The surface covered by the binder ran across a loop near the target's N-terminus, one side of a helix, and the neighbouring strands. The target was a PepSY domain-containing protein from Mesorhizobium sp. YM1C-6-2, possibly a single domain of it, and the binder was a nanobody, numbered sequentially along its chain.

Target sequence: MTANPAPAQNFCAARAEMVKSLADKFKENPTAVGQIDGSAVIEVFVSEKGSWTILATDTNGQSCVVSAGEGFEFNVAALGEGA

Starting nanobody: QVQLQESGGGLVMTGGSLRLSCAVSGRTSRIIGNAWFRQAPGKEREFVSGMNLLFDETYSADSVKDRFTISRDKTKNTVYLQMNSLKPEDTAVYYCAALYFRYASSMTRASDMDYWGQGTQVTVSS

Predicted complex (target, then binder):
């Protein structure tokens, strides 16, 4: 039961502002991108210490945080393809 | 694990001022939001003021706008609520809360907060 659905607007900004904030606050830089149904993208930002943030960016250039955490690891098979 | 401890509550006269403190300790590196909520007897806990640490933006409920100011001392990991021009309707237990940022979340919803303090009583007398 949801009392009043509210968008997660507090953690949305223009992509450039979001990228700067992630780099400044968490030393997280863009590491991967995926397309959402042709109109939006997700981006994974990762730091050297393994902290991570996933952004979704719409066609207007607004980025919102989808999820974040620590302990990021790549699957070895996936790393082998790109390098 | 994050621990929050409020202090600075007490009795104050109408029109007076009070500064609440919230000491934040533990694994604080991924806390990206701090907020103050309050709960009067028989009422639900309500948002008072918050700070988005990702963009250094602050928000306040309309009822306290221009009277209450949230701030943070980054070096002490301490969050403050400066309360001016206090009114009897500000009487409540004030809670400090923190948002750890794991899912699309709101700074103004109590159910989205990950950690809570024990609360400090503020009583405003006529």
């Amino acid at each position: 039961m949801t009392a009043n659905p509210a968008p997660a607007q507090n953690f949305c900004a223009a992509r450039a502002e979001m990228v700067k904030s992630l780099a400044d606050k968490f030393k997280e830089n863009p590491t991967a991108v995926g397309q959402i149904d042709g109109s939006a993208v997700i981006e994974v930002f990762v730091s050297e210490k393994g902290s991570w943030t996933i952004l979704a960016t719409d066609t207007n250039g607004q980025s919102c945080v989808v999820s974040a955490g620590e302990g990021f690891e790549f699957n070895v098979a996936a790393l082998g393809e790109g390098a | 694990q994050v621990q929050l401890q409020e202090s600075g509550g007490g009795l104050v006269m109408t029109g007076g001022s009070l500064r609440l403190s919230c000491a934040v300790s533990g694994r604080t590196s991924r806390i990206i939001g701090n907020a103050w909520f309050r709960q009067a007897p028989g009422k639900e806990r309500e948002f008072v003021s918050g700070m988005n640490l990702l963009f250094d933006e602050t928000y306040s409920a309309d009822s306290v706008k221009d009277r209450f100011t949230i701030s943070r001392d980054k070096t002490k990991n301490t969050v403050y609520l400066q309360m001016n021009s206090l009114k009897p309707e500000d009487t409540a237990v004030y809670y400090c809360a923190a948002l750890y940022f794991r899912y699309a979340s709101s700074m103004t919803r109590a159910s989205d907060m990950d950690y809570w303090g024990q609360g400090t009583q503020v009583t405003v007398s006529s």

Every structure and every change in binding was computed, not measured. Each trial made substitutions in the incumbent, the best binder so far. The first incumbent was the starting nanobody, which could not be placed on the target with confidence.

Trial 1 combined R to I at position 30, in CDR1, with Y to R at position 103, in CDR3, and was predicted to weaken binding. The pair removed a positive charge from one loop and added one to another. Neither design had a dependable pose, so contacts could not explain the drop, and the incumbent stayed.

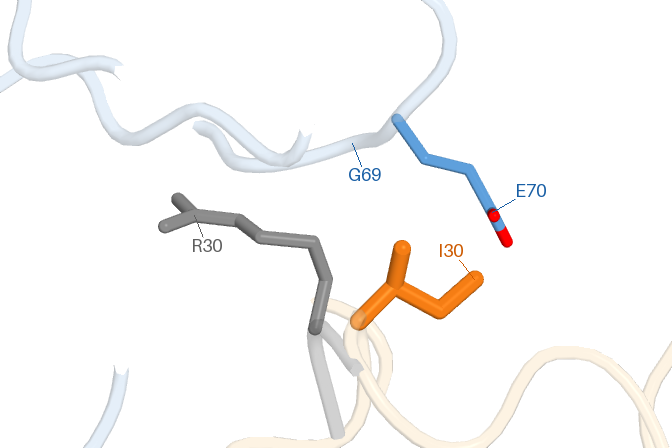
R to I at position 30 near target G69 and E70, with the old binder laid onto the new pose, the old side chain gray, the new one orange and target residues blue. In every panel, a dashed line is a polar contact in that particular model; the discussion ignores those that don't recur across predictions.

Upon L to E at position 54, in CDR2, the complex of trial 2 was expected to form less readily. A hydrophobic side chain became an acid, which is costly to bury, but with both poses uncertain that explanation was only a guess. The leucine stayed.

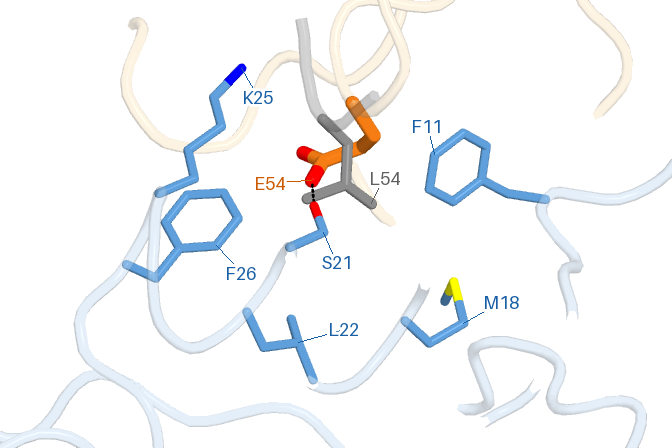
L to E at position 54, with target F11, M18, L22 and F26.

Trial 3 made Y to G at position 103 and S to N at position 106, both in CDR3, and its predicted affinity came out far ahead. A confident pose appeared. Binder G103 lay lightly against target F11 and the strand from V65 to A68, while binder N106 grazed target A6, A8 and N10. Such faint contacts suggested a gain in fit, perhaps because removing the tyrosine ring let CDR3 approach the strand, though neither substitution was tested alone. This became the incumbent.

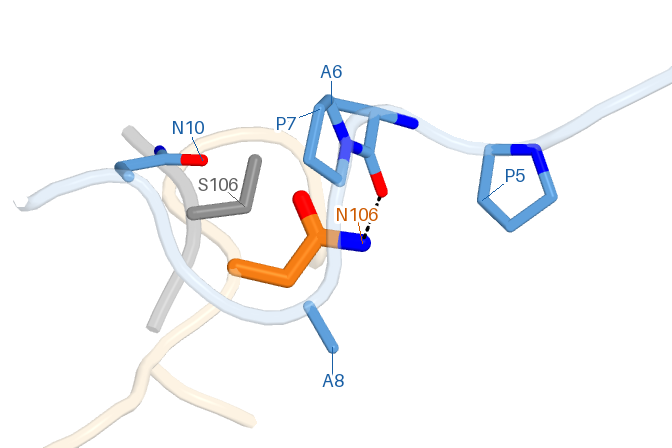
S to N at position 106, with target A6, A8 and N10.

In trial 4, I to V at position 32, L to I at position 54 and F to V at position 55 pushed predicted binding far downward. All three original side chains had rested on target F11. Binder I32 had also reached target K25 and F26, L54 target S21, and F55 target C12, A13, E17, M18 and S21. The replacements were hydrophobic but smaller or differently branched, and the pose became uncertain, suggesting that shape mattered somewhere in this cluster. They were discarded.

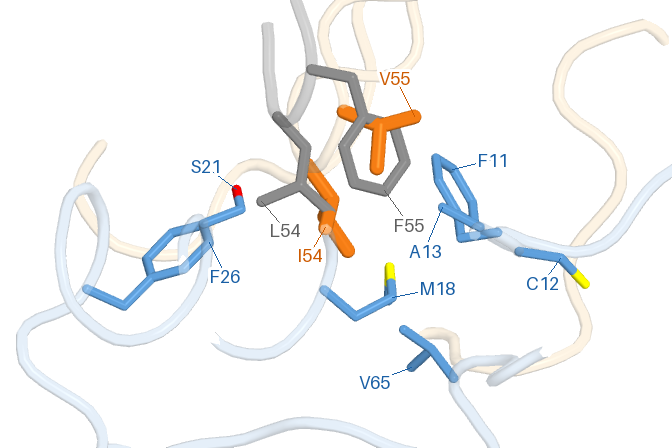
L to I at position 54 and F to V at position 55, with target F11, M18, S21 and F26.

Trial 5, N to replace L at position 54, was expected to make binding much weaker. The leucine had packed against target F11 and S21, with a backbone hydrogen bond to S21, and the asparagine variant had no reliable pose. The two side chains are similar in size, so the polar amide probably suited the target's aromatic ring poorly. Leucine was retained.

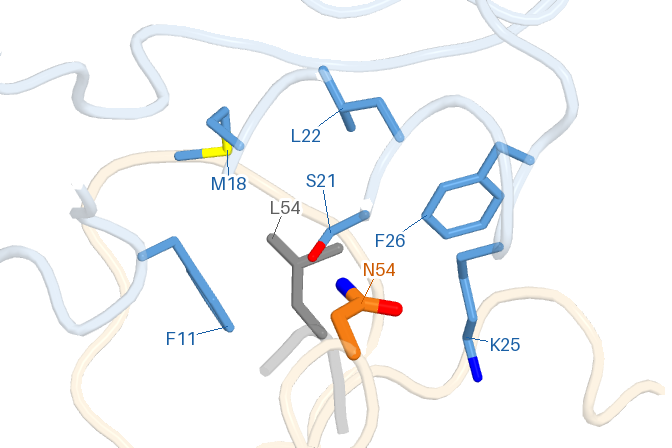
L to N at position 54, with the variant laid onto the earlier design's pose, near target F11, S21 and F26.

With F to K at position 55 and G to M at position 103, the modelled complex of trial 6 formed far less readily. Binder F55 had covered target F11 and part of the helix, while G103 had sat beside the target's strand. Losing the ring, crowding the strand, or both could explain why the pose was no longer confident. Neither change was kept.

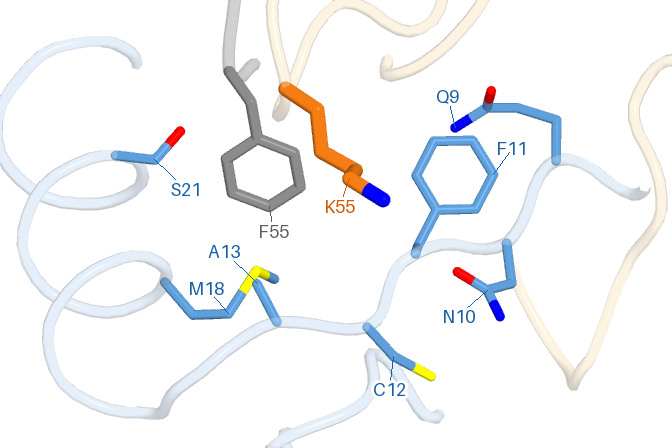
F to K at position 55, with target F11, C12, A13, M18 and S21.

Trial 7 made R to I at position 102, S to F at position 105 and N to H at position 106, and its computed affinity fell behind. Binder R102 and S105 had formed backbone hydrogen bonds with target A68 and N10, respectively. Their replacements held no steady contact, and H106 only brushed target A8. A salt bridge formed between binder D56 and target K25, but the one between binder R30 and target E70 broke. The new side chains seemed to have displaced CDR3, and the incumbent stood.

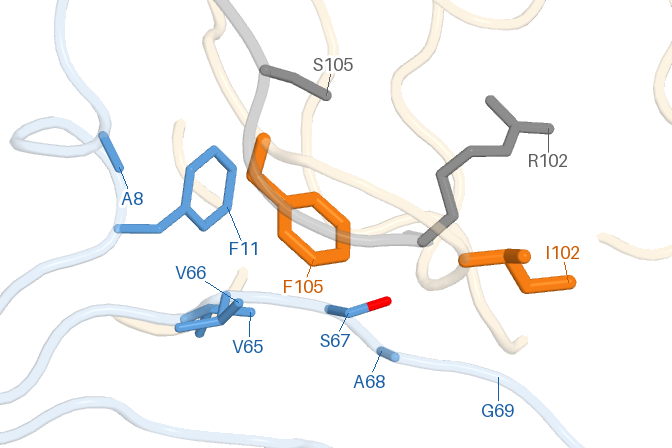
S to F at position 105 and R to I at position 102, with target A8, F11 and V65 to G69.

In trial 8, N to Q at position 52, L to W at position 54 and Y to L at position 59 lowered predicted binding. Binder N52 had hydrogen-bonded to the backbone of target N10 and, like L54, leaned on target F11, whereas Y59 had only skimmed target N10. The variant could not be placed confidently. A longer amide or a bulky tryptophan may have overfilled the space around the target's ring. All three were dropped.

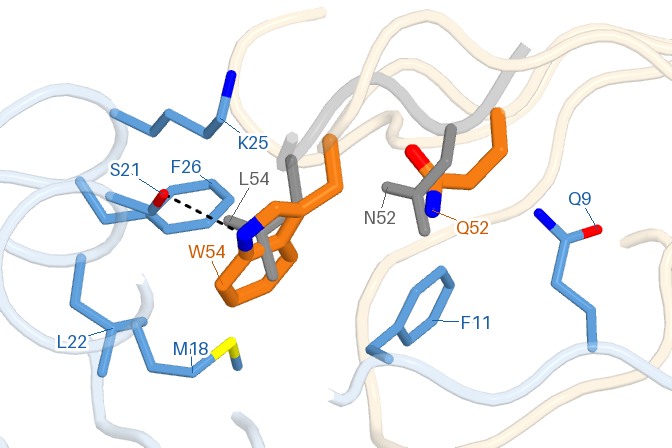
L to W at position 54 and N to Q at position 52, with target Q9, F11, S21 and F26.

Trial 9 introduced N to S at position 52, R to M at position 102 and S to G at position 105, which was predicted to weaken binding greatly. The original residues had all bonded to the target's backbone, at N10 or A68, and no trustworthy pose remained. Serine may have been too short at position 52, or glycine may have loosened CDR3. The incumbent was unchanged.

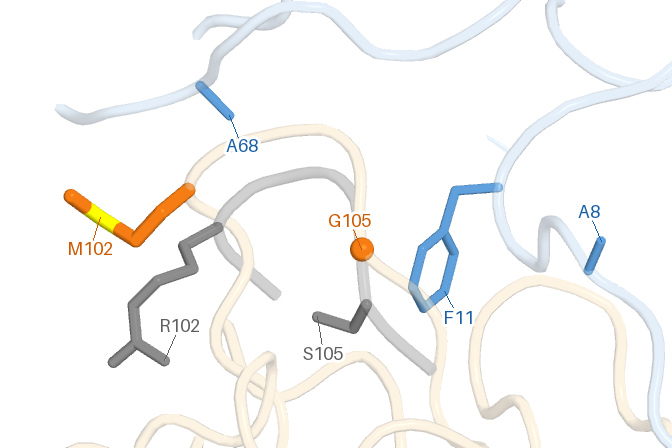
R to M at position 102 and S to G at position 105, with target A8, F11 and A68.

Upon S to Q at position 105, the complex of trial 10 was predicted to form more readily. The glutamine kept serine's backbone hydrogen bond with target N10 and added packing on target F11, plausibly through its longer reach. Binder M107 gained a backbone bond to target N10 and binder D56 a salt bridge with target K25, although binder I32 left K25. This single substitution was carried forward.

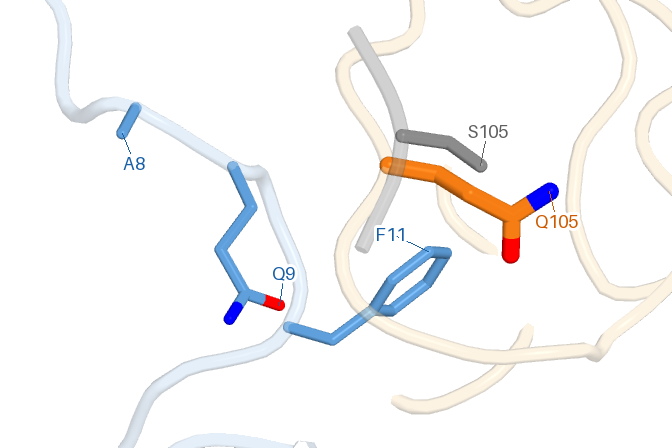
S to Q at position 105, with target A8, Q9 and F11.

Trial 11 made F to L at position 101, Q to M at position 105 and M to I at position 107, leaving predicted affinity far behind. Binder F101 had spanned target F26, T53, V65 and A68, but leucine reached only V65 and A68. Binder M105 still touched target F11, yet positions 105 and 107 both lost their bonds to target N10. Binder R102 also let go of target A68, and binder R30 of target G69 and E70. The damage was too widespread to assign to one substitution, and none was kept.

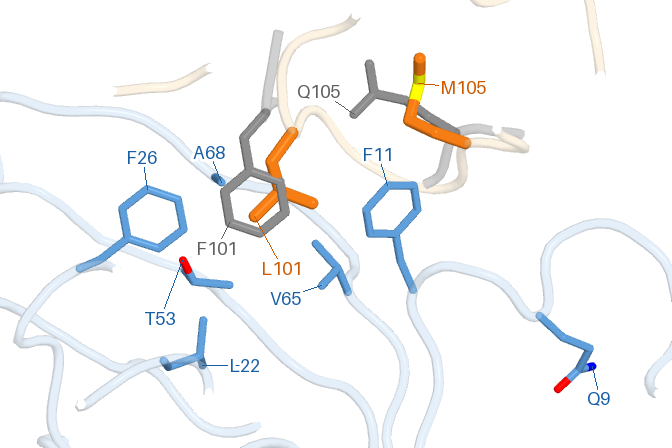
F to L at position 101 and Q to M at position 105, with target F11, F26, T53, V65 and A68.

In trial 12, L to Q at position 53 and A to S at position 104 drove computed binding sharply down. Binder L53 had made a backbone hydrogen bond to target K25, which glutamine merely grazed. Binder A104 had packed on target Q9, whereas serine only brushed target N10, V65 and V66. Binder Q105 and M107 also lost their hold on target F11 and N10, respectively, suggesting that CDR3 had shifted. The incumbent stayed.

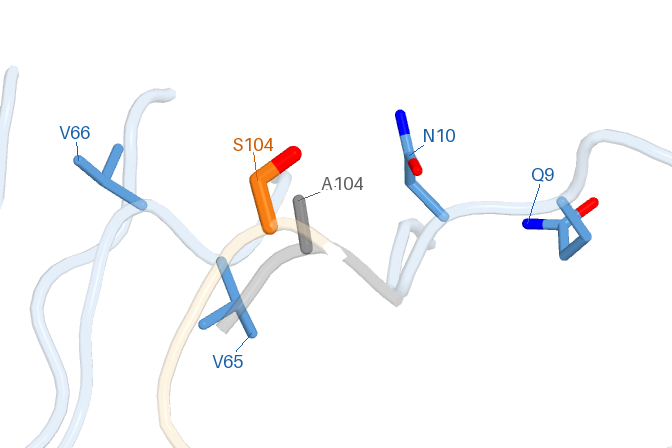
A to S at position 104, with target Q9, N10, V65 and V66.

Trial 13, I to N at position 32 with L to M at position 99, was expected to make binding much weaker. Both original side chains had packed on target F11, and I32 on target F26 too. The variant's pose was uncertain. A polar amide beside these aromatic rings was a plausible cause, though the more flexible methionine could have contributed. Both were set aside.

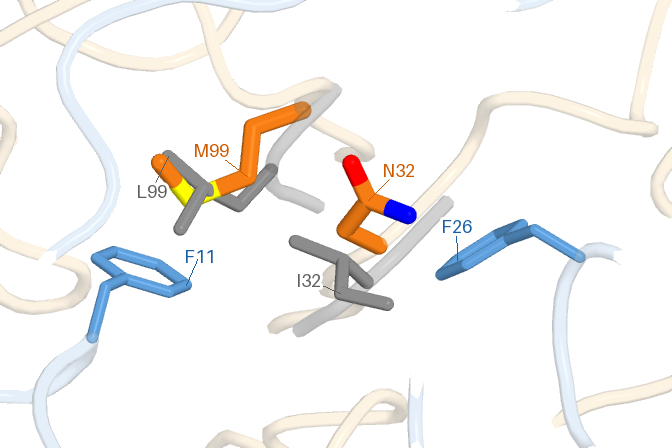
I to N at position 32 and L to M at position 99, with target F11 and F26.

With I to A at position 32, A to P at position 104 and M to I at position 107, the modelled complex of trial 14 formed more readily. Binder A32 kept target F11 but gave up F26, while P104 and I107 preserved the contacts with target Q9 and N10. Binder R30 traded its salt bridge with target E70 for packing on target S51 and a bond to the backbone of W52, and binder L54 reached target K25. Proline may have stiffened CDR3, but no variant isolated it. This became the incumbent, with the same I107 that had lost contact in trial 11, a sign that context mattered.

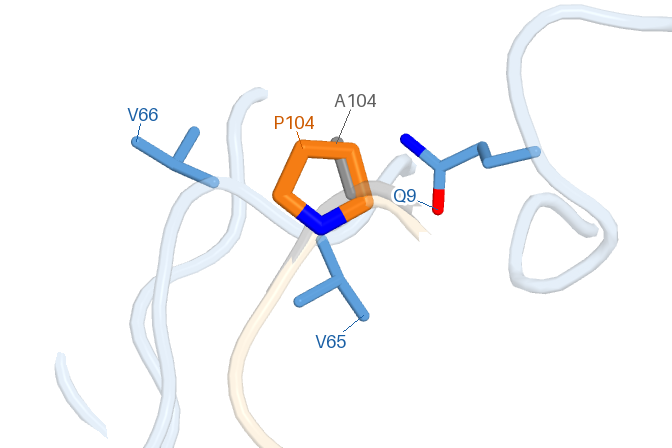
A to P at position 104, with target Q9, V65 and V66.

Trial 15 made S to A at position 29, F to N at position 101 and N to S at position 106, and its expected affinity trailed far behind. Position 29 still only skimmed target F26, and position 106 exchanged packing on target P7 for a hydrogen bond to N10. Binder N101 retained target F11 and V65 but lost F26, T53 and A68, and binder R30 lost its contacts with target S51, W52 and G69. As in trial 11, a smaller residue at position 101 left part of a largely hydrophobic patch uncovered, which new hydrogen bonds apparently could not offset. The variant was discarded.

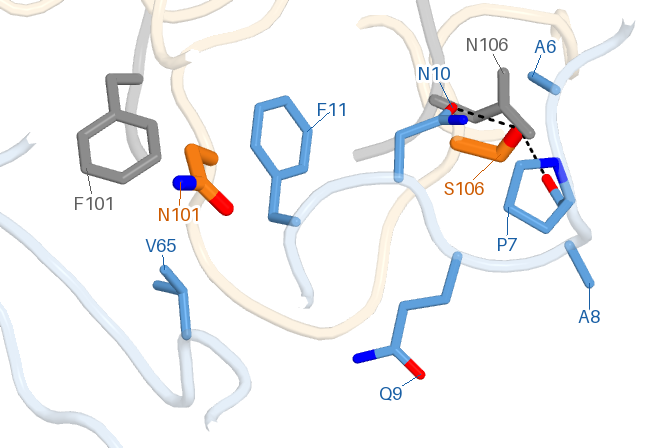
F to N at position 101 and N to S at position 106, with target P7, N10, F11 and V65.

In trial 16, E to S at position 57, R to K at position 102 and M to Y at position 113 moved predicted binding upward. Binder E57 had sat near the like-charged target E17, so a neutral serine, just touching target A8, probably relieved repulsion. Binder K102 kept the backbone bond with target A68, and position 113 made no steady contact either way. Binder Y59 moved from target N10 to Q9 and binder F101 gained target L22, while binder P104 left Q9 and binder Q105 lost its bond with N10. The three substitutions were carried forward together.

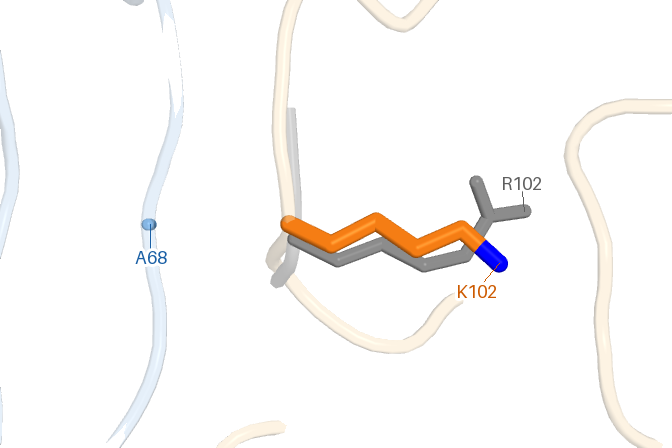
R to K at position 102, with target A68.

Trial 17 introduced A to W at position 32, L to R at position 54 and F to H at position 101, and was predicted to weaken binding greatly. All three original residues had packed on target F11, and the variant had no dependable pose. Added bulk, charge and polarity around that ring were each plausible causes. The incumbent stayed.

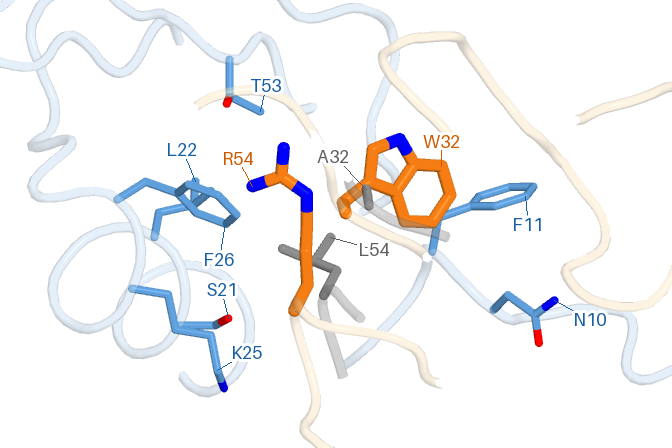
L to R at position 54 and A to W at position 32, with target F11, S21, L22 and F26.

The best design overall came from trial 16, with a confident interface and predicted binding far above the start. It carried A32, S57, K102, G103, P104, Q105, N106, I107 and Y113.

Final nanobody: QVQLQESGGGLVMTGGSLRLSCAVSGRTSRIAGNAWFRQAPGKEREFVSGMNLLFDSTYSADSVKDRFTISRDKTKNTVYLQMNSLKPEDTAVYYCAALYFKGPQNITRASDYDYWGQGTQVTVSS

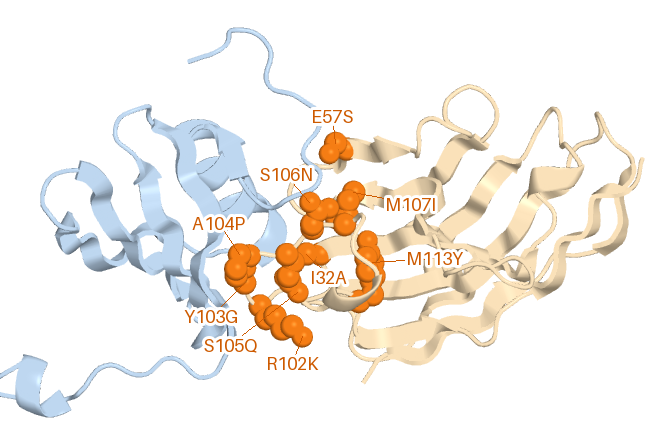
The final complex, with the target pale blue, the binder pale orange and side chains that differ from the start as orange spheres.

The predictions favored a binder that enclosed target F11 with A32, N52, L54, F55, L99, F101 and Q105. They preferred leucine at position 54, the long polar glutamine over serine at 105, and apparently phenylalanine at 55 and 101, the first covering the target's helix and the second spanning target L22, F26, T53, V65 and A68. A small alanine sufficed at position 32. They also favored a CDR3 lying close to the target, with glycine at 103 and backbone bonds from binder K102 to target A68 and from binder I107 to target Q9. Around the edge, binder R30 paired with target E28, D56 with target K25, Y59 with target Q9 and Y100 with target E70.

The clearest thing to avoid was a polar residue at position 54. On evidence from combined substitutions, the predictions also disfavored replacing either phenylalanine, adding bulk at positions 32 or 103, placing an acid near target E17, and putting hydrophobic side chains at 102 or 105, where they accompanied the loss of backbone bonds to the target.